# A minibinder against an IrrE N-terminal-like domain protein

The starting design was a 77-residue minibinder that laid its four strands against strands and loops of the target, an IrrE N-terminal-like domain-containing protein from Carnobacteriaceae. All structures and binding outcomes here were predicted by computer, not measured.

Target sequence, possibly one domain of the protein: MVTNNNVKNNVIPFLIAKEKGIEVLYVSFGKTPLGETVYFKDETLILLNDSLANKNKRYFVMAHELYHALEHLEMSAYYTNQRHGKGKYEREANLFAGHLMIKLYQDVFGFLPESVQVLKDSYGVPIDLKDDLISSTRRVNKQ

Starting binder sequence: MKRYPKLNMSSRVTVEFRGKTWRLKIVLFRFKGGWMAFVHYRSDEDEEYDAAAVEVENPEEKTMEEIAQEILEEILQ

Predicted complex (target, then binder):
Amino acid sequence: MVTNNNVKNNVIPFLIAKEKGIEVLYVSFGKTPLGETVYFKDETLILLNDSLANKNKRYFVMAHELYHALEHLEMSAYYTNQRHGKGKYEREANLFAGHLMIKLYQDVFGFLPESVQVLKDSYGVPIDLKDDLISSTRRVNKQ
Amino acid sequence: MKRYPKLNMSSRVTVEFRGKTWRLKIVLFRFKGGWMAFVHYRSDEDEEYDAAAVEVENPEEKTMEEIAQEILEEILQ
């Protein structure tokens, strides 16, 4: 089991979107939301708040929205996209995004992040995901 | 005073539609040669906003209230 190093494309959420035909646009939402996944006809789009341009947080937000877009493309979410800001899918999107940012960190640096704070600094992962992600950091369980 | 849309920016609109007061936050943007609106919307009877995307025809010729009415017509059909 040697790592299958699908360099950059399989861990960078913006490149995953491009490969899947998901268009990404920056728009002025104002303060919120930071991102939205939009379905229109047979198109899937991700809208990012233009306040995120050139900010590290754009990576986490993009990864979060990417979860919603990928669920739609897999047809496992036959539901309408009208309520993407609510329900259990938000927690799952946060966990997906957090883990993707860990994989991105590993691809860039060659080792696991020390803590969730490092992921916040690098990619904008919210610190309130600490308990959810801590087992996937170098701050491993000691027994 | 009539309010006309600003492109790629959100606008908040409140309208009367089918006997209810509706609050909308509308973002108009260009997509593939046409106009799209992404909207969060809620009636006075709802506790939470829903979201939808719809095409909008000639939004620059319409007030935000007219656009909101057309969006609700399409969403609530």

On the binder's second strand, V27, F29 and F31 covered a largely hydrophobic patch that included target L25, V27, F29, L45 and L47. On the third, M36 and F38 extended the contact to target F40 and V38. Around the rim, binder K25 hydrogen-bonded to the backbone of target F29 and T32, and binder K32 formed a salt bridge with target E43. Below, residues belong to the binder unless marked as the target's.

## The central strands

The first design combined F to Y at position 38 with A to I at position 51. F38 had packed against target F29, E36, V38 and L47, while A51, on the fourth strand, only grazed target Q82. With both replacements, binding was expected to increase relative to the start, and this became the working design.

Y38 kept the same partners, I51 reached target E36, and A53 settled onto target V38, although N8 lost a backbone hydrogen bond with target S28. The larger isoleucine may have improved packing, but this design did not separate the two replacements.

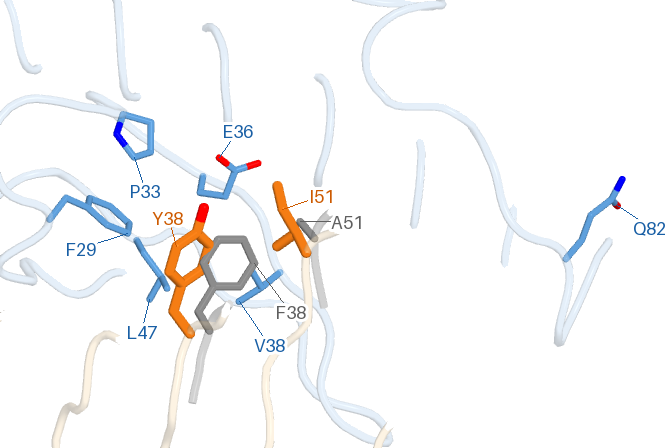
F to Y at position 38 and A to I at position 51 with target F29, P33, E36, V38, L47 and Q82, showing old side chains in gray, new ones in orange and target residues in blue. Dashes in these pictures mark polar contacts in a single prediction; the text goes by what most predictions agree on, which may be fewer bonds.

Next came M to T at position 36, Y to L at position 38 and D to F at position 50. M36 had touched target F40, Y38 had covered the patch around target V38, and D50 had formed a salt bridge with target R83. Predicted binding was greatly diminished, and the set was dropped. No reliable pose emerged, so the loss of aromatic packing and a charge pair was only a possible cause.

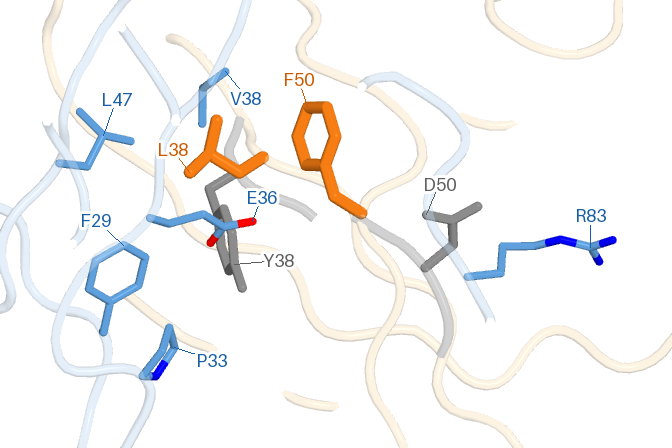
Y to L at position 38 and D to F at position 50, with target F29, P33, E36, V38, L47 and R83.

F to Y at position 31 altered a second-strand ring that lay against target E23, E43 and L45. Computed against the working design, the outcome was positive for binding, and Y31 was kept. The tyrosine retained those contacts, added target L25 and hydrogen-bonded to target E43. A ring with a polar tip probably suited this boundary between leucines and glutamates.

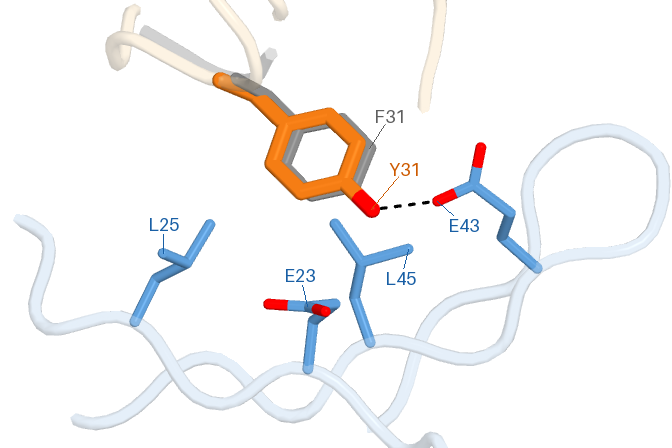
F to Y at position 31, with target E23, L25, E43 and L45.

I to N at position 51 changed a side chain then resting on target E36 and K86. Predicted binding went down, so I51 stayed. Asparagine hardly reached target E36, and binder F29 lost contact with target L45. Despite its charged neighbours, this site seemed to prefer nonpolar bulk, which can pack along the carbon stems of glutamate and lysine.

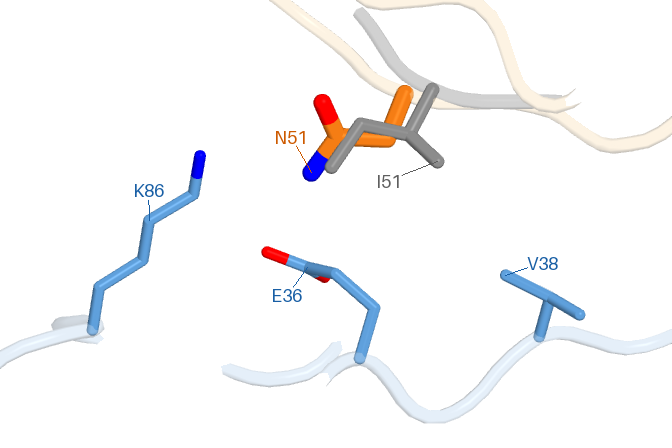
I to N at position 51, with target E36, V38 and K86.

V to L at position 27 was paired with Y to I at position 31. Binder V27 had sat against target V27 and F29, and Y31 against target E23, L25, E43 and L45. The variant was predicted to lose much of its affinity and was discarded. It could not be placed with confidence. Isoleucine lacks tyrosine's ring and hydroxyl, and leucine needs more room than valine, so either might have contributed.

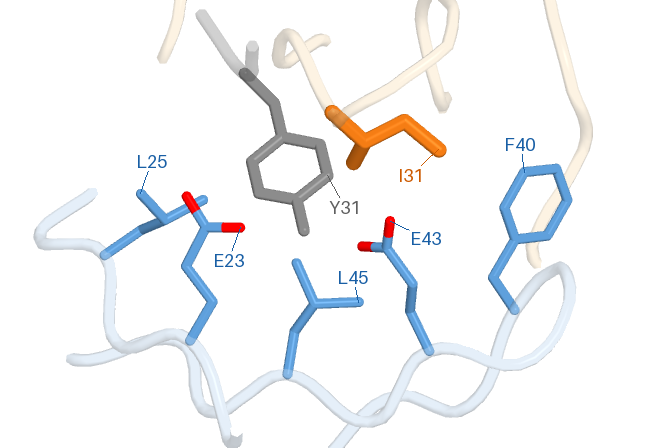
Y to I at position 31, with target E23, L25, F40, E43 and L45.

## The N-terminal loop and first strand

K to A at position 2 shortened a loop residue with no lasting target contact. With this replacement, modelled binding was likely to be comparable, and it was not adopted. Alanine found no partner either.

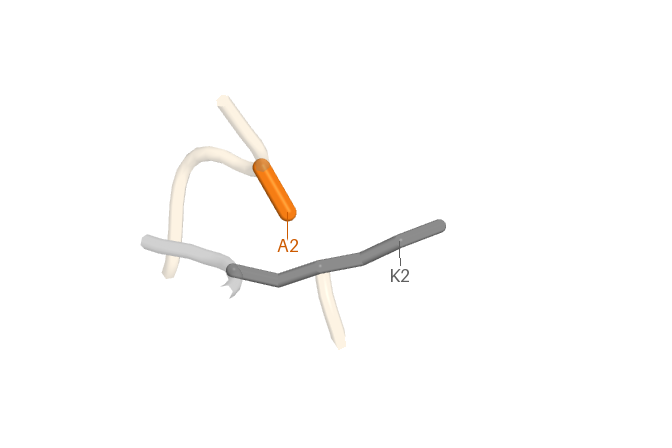
K to A at position 2, with the old binder laid onto the new pose and no target residue close enough to draw.

Another design made S to G at position 10, R to Y at position 12 and G to L at position 34. On the first strand, S10 had brushed target S28, F29 and G30; R12 and third-strand G34 had no stable contacts. Binding was expected to stay level with the working design, which was retained. G10 and Y12 did not engage the target. L34 met target F40, but binder F29 lost target L45, so gains and losses may have cancelled.

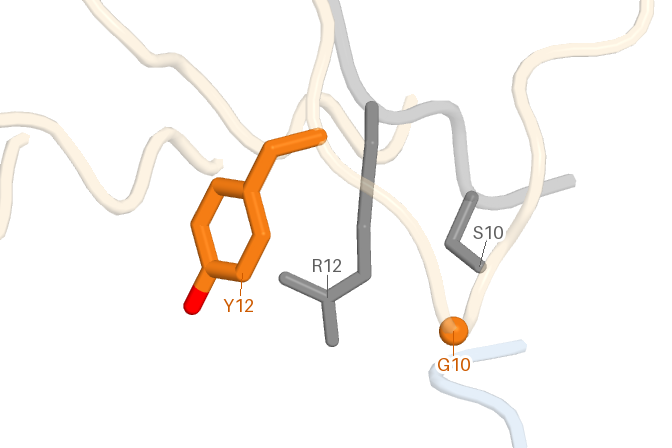
S to G at position 10 and R to Y at position 12, with the old binder laid onto the new pose and no target residue in drawing range.

## The sheet face and its surroundings

A to G at position 53 removed a fourth-strand methyl group that rested on target V38. Predicted binding was sharply diminished, and A53 stayed. Glycine only skimmed target V38, Y39 and F40, and E55 lost its packing against target F40, though Y31 gained that contact. The methyl probably filled a close-fitting space, and glycine's flexibility may also have loosened the strand.

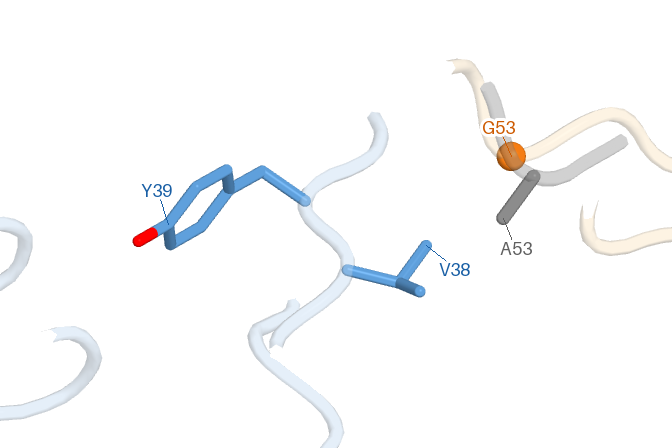
A to G at position 53, with target V38 and Y39.

V to L at position 27 was then made alone, where valine had faced target V27 and F29. The computed outcome was strongly negative for binding, and valine was retained. There was no trustworthy pose to inspect, but the site may need valine's compact, strand-favouring shape. This replacement alone could have accounted for the earlier paired loss, leaving the effect of isoleucine at position 31 unknown.

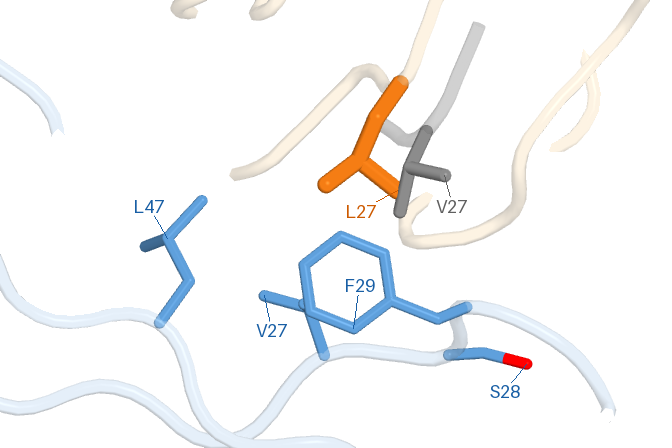
V to L at position 27, with target V27, S28, F29 and L47.

K to A at position 2 and G to L at position 34 returned alongside A to N at position 52, on the fourth strand. None of the old residues had touched the target consistently. Predicted binding went up, and all three entered the working design.

Only L34 made a contact, against target F40. Covering that ring was a plausible benefit, but L34 had also appeared in a level design, and position 52 was never changed alone. The contacts did not fully explain the gain.

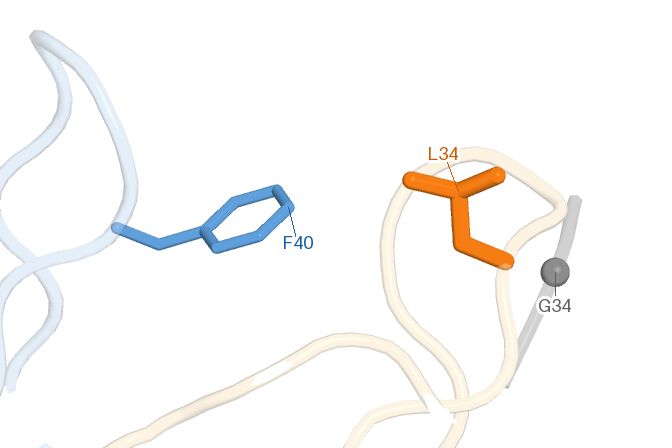
G to L at position 34, with target F40.

L to Y at position 76 changed a helix residue that had no regular target partner. The variant kept its predicted affinity and was not carried forward. Tyrosine likewise stayed out of the interface.

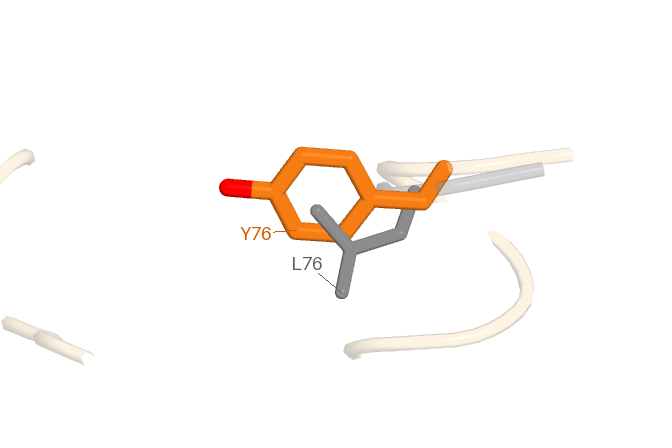
L to Y at position 76, with no target residue near enough to draw.

## The N-terminal segment and the strands

One design combined Y to F at position 4, P to A at position 5 and E to K at position 57, all loop sites without persistent target contacts. With these made, binding was predicted to be poorer, and they were dropped.

Even so, F4 packed against target Y26, D50 and A53, and both R3 and A5 formed backbone hydrogen bonds with target Y26. Replacing proline frees a backbone NH for such pairing. The added contacts did not explain the decline.

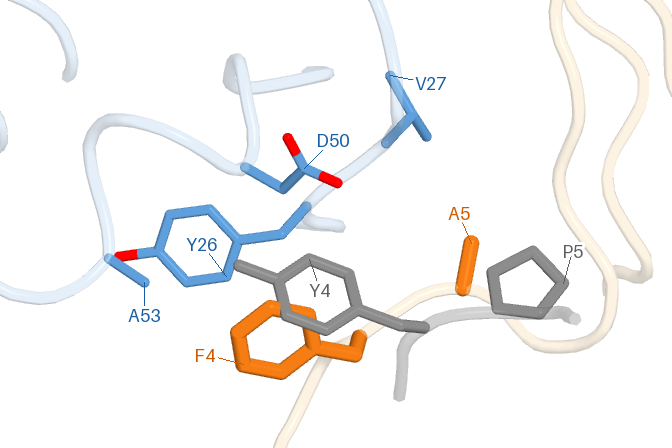
Y to F at position 4 and P to A at position 5, with target Y26, V27, D50 and A53.

S to G at positions 10 and 11 came with Y to F at position 49, in a loop. Only S10 had touched the target, lightly, at target S28 and F29. Binding was expected to stay level, and the working design stood. None of the new residues held a contact, suggesting that these side chains contributed little.

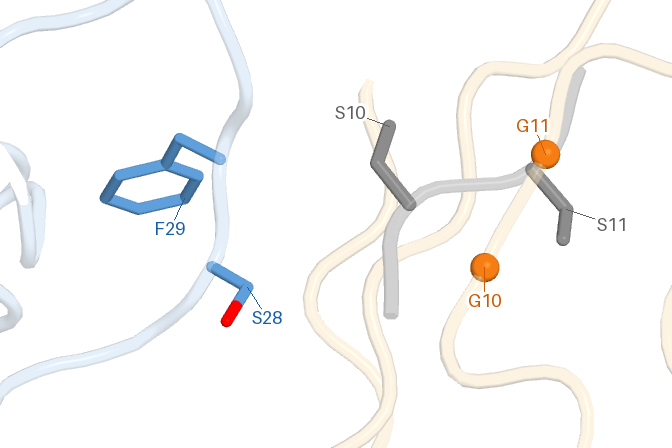
S to G at positions 10 and 11, with target S28 and F29.

P to A at position 5 was next paired with K to H at position 25. P5 had no steady partner, whereas second-strand K25 had hydrogen-bonded to the backbone of target F29 and T32. Modelled binding was essentially unaffected, and neither was kept.

H25 bonded to and packed against target F29 but lost target T32. R3 and A5 paired with the backbone of target Y26, and A2 touched target V24 and Y26, with no apparent net benefit.

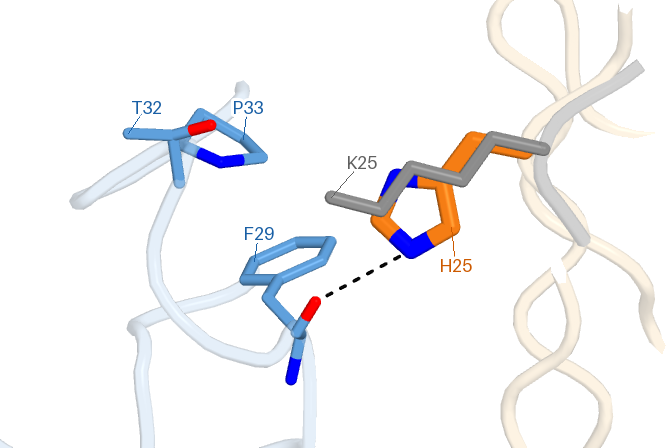
K to H at position 25, with target F29, T32 and P33.

P to A at position 5 was also combined with H to R at position 40, on the third strand. Neither old residue held a target contact in the working design. The computed outcome was flat for binding, so the pair was left out. R40 found no partner. A5 again bonded to target Y26, M1 touched target F14 and L15, and A2 touched target V24. The cost of ordering a flexible tail may have offset these contacts.

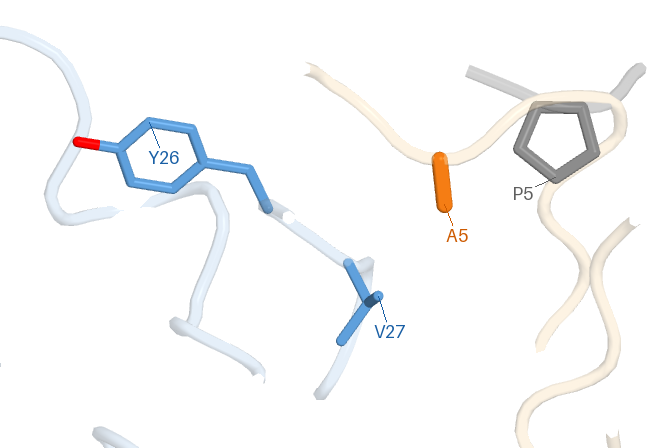
P to A at position 5, with target Y26 and V27 and the old binder laid onto the new pose.

M to L at position 36 accompanied I to A at position 51. M36 had leaned on target F40, and I51 on target E36. Predicted binding went down, and both were rejected. L36 still reached target F40, but A51 scarcely met target E36. Together with the asparagine result, this pointed to lost bulk at position 51, though a cost from L36 could not be excluded.

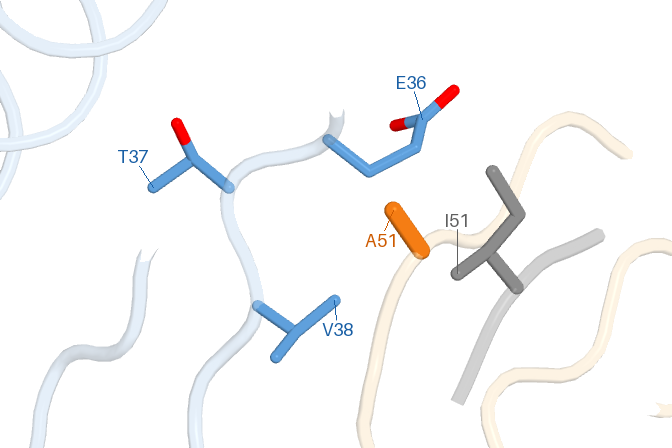
I to A at position 51, with target E36, T37 and V38.

## The whole interface

The best design carried A2, Y31, L34, Y38, I51 and N52. Its predicted binding was far better than that of the start, and its interface was modelled with confidence.

Final binder sequence: MARYPKLNMSSRVTVEFRGKTWRLKIVLFRYKGLWMAYVHYRSDEDEEYDINAVEVENPEEKTMEEIAQEILEEILQ

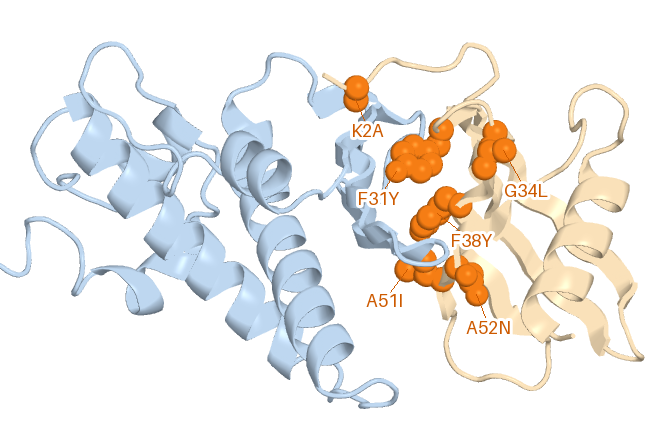
The final complex, with the target in pale blue, the binder in pale orange and side chains that differ from the start as orange spheres.

The predictions favored a closely fitted, mostly hydrophobic sheet. On the second strand, that meant compact V27, aromatic F29 over the target's leucines, and Y31 bonding to target E43. On the third, Y38 packed centrally and, in the final model, hydrogen-bonded to target E36, while nonpolar L34 and M36 covered target F40. On the fourth, bulky I51 met target E36 and small A53 met target V38. K25 and K32 supplied polar contacts at the rim. Single replacements supported the choices at positions 27, 31, 51 and 53; the others rested on combined replacements or contacts alone.

The predictions disfavored leucine at position 27, glycine at 53, asparagine and probably alanine at 51, and the combination of T36, L38 and F50. Designs that added contacts through the N-terminal tail brought no predicted gain.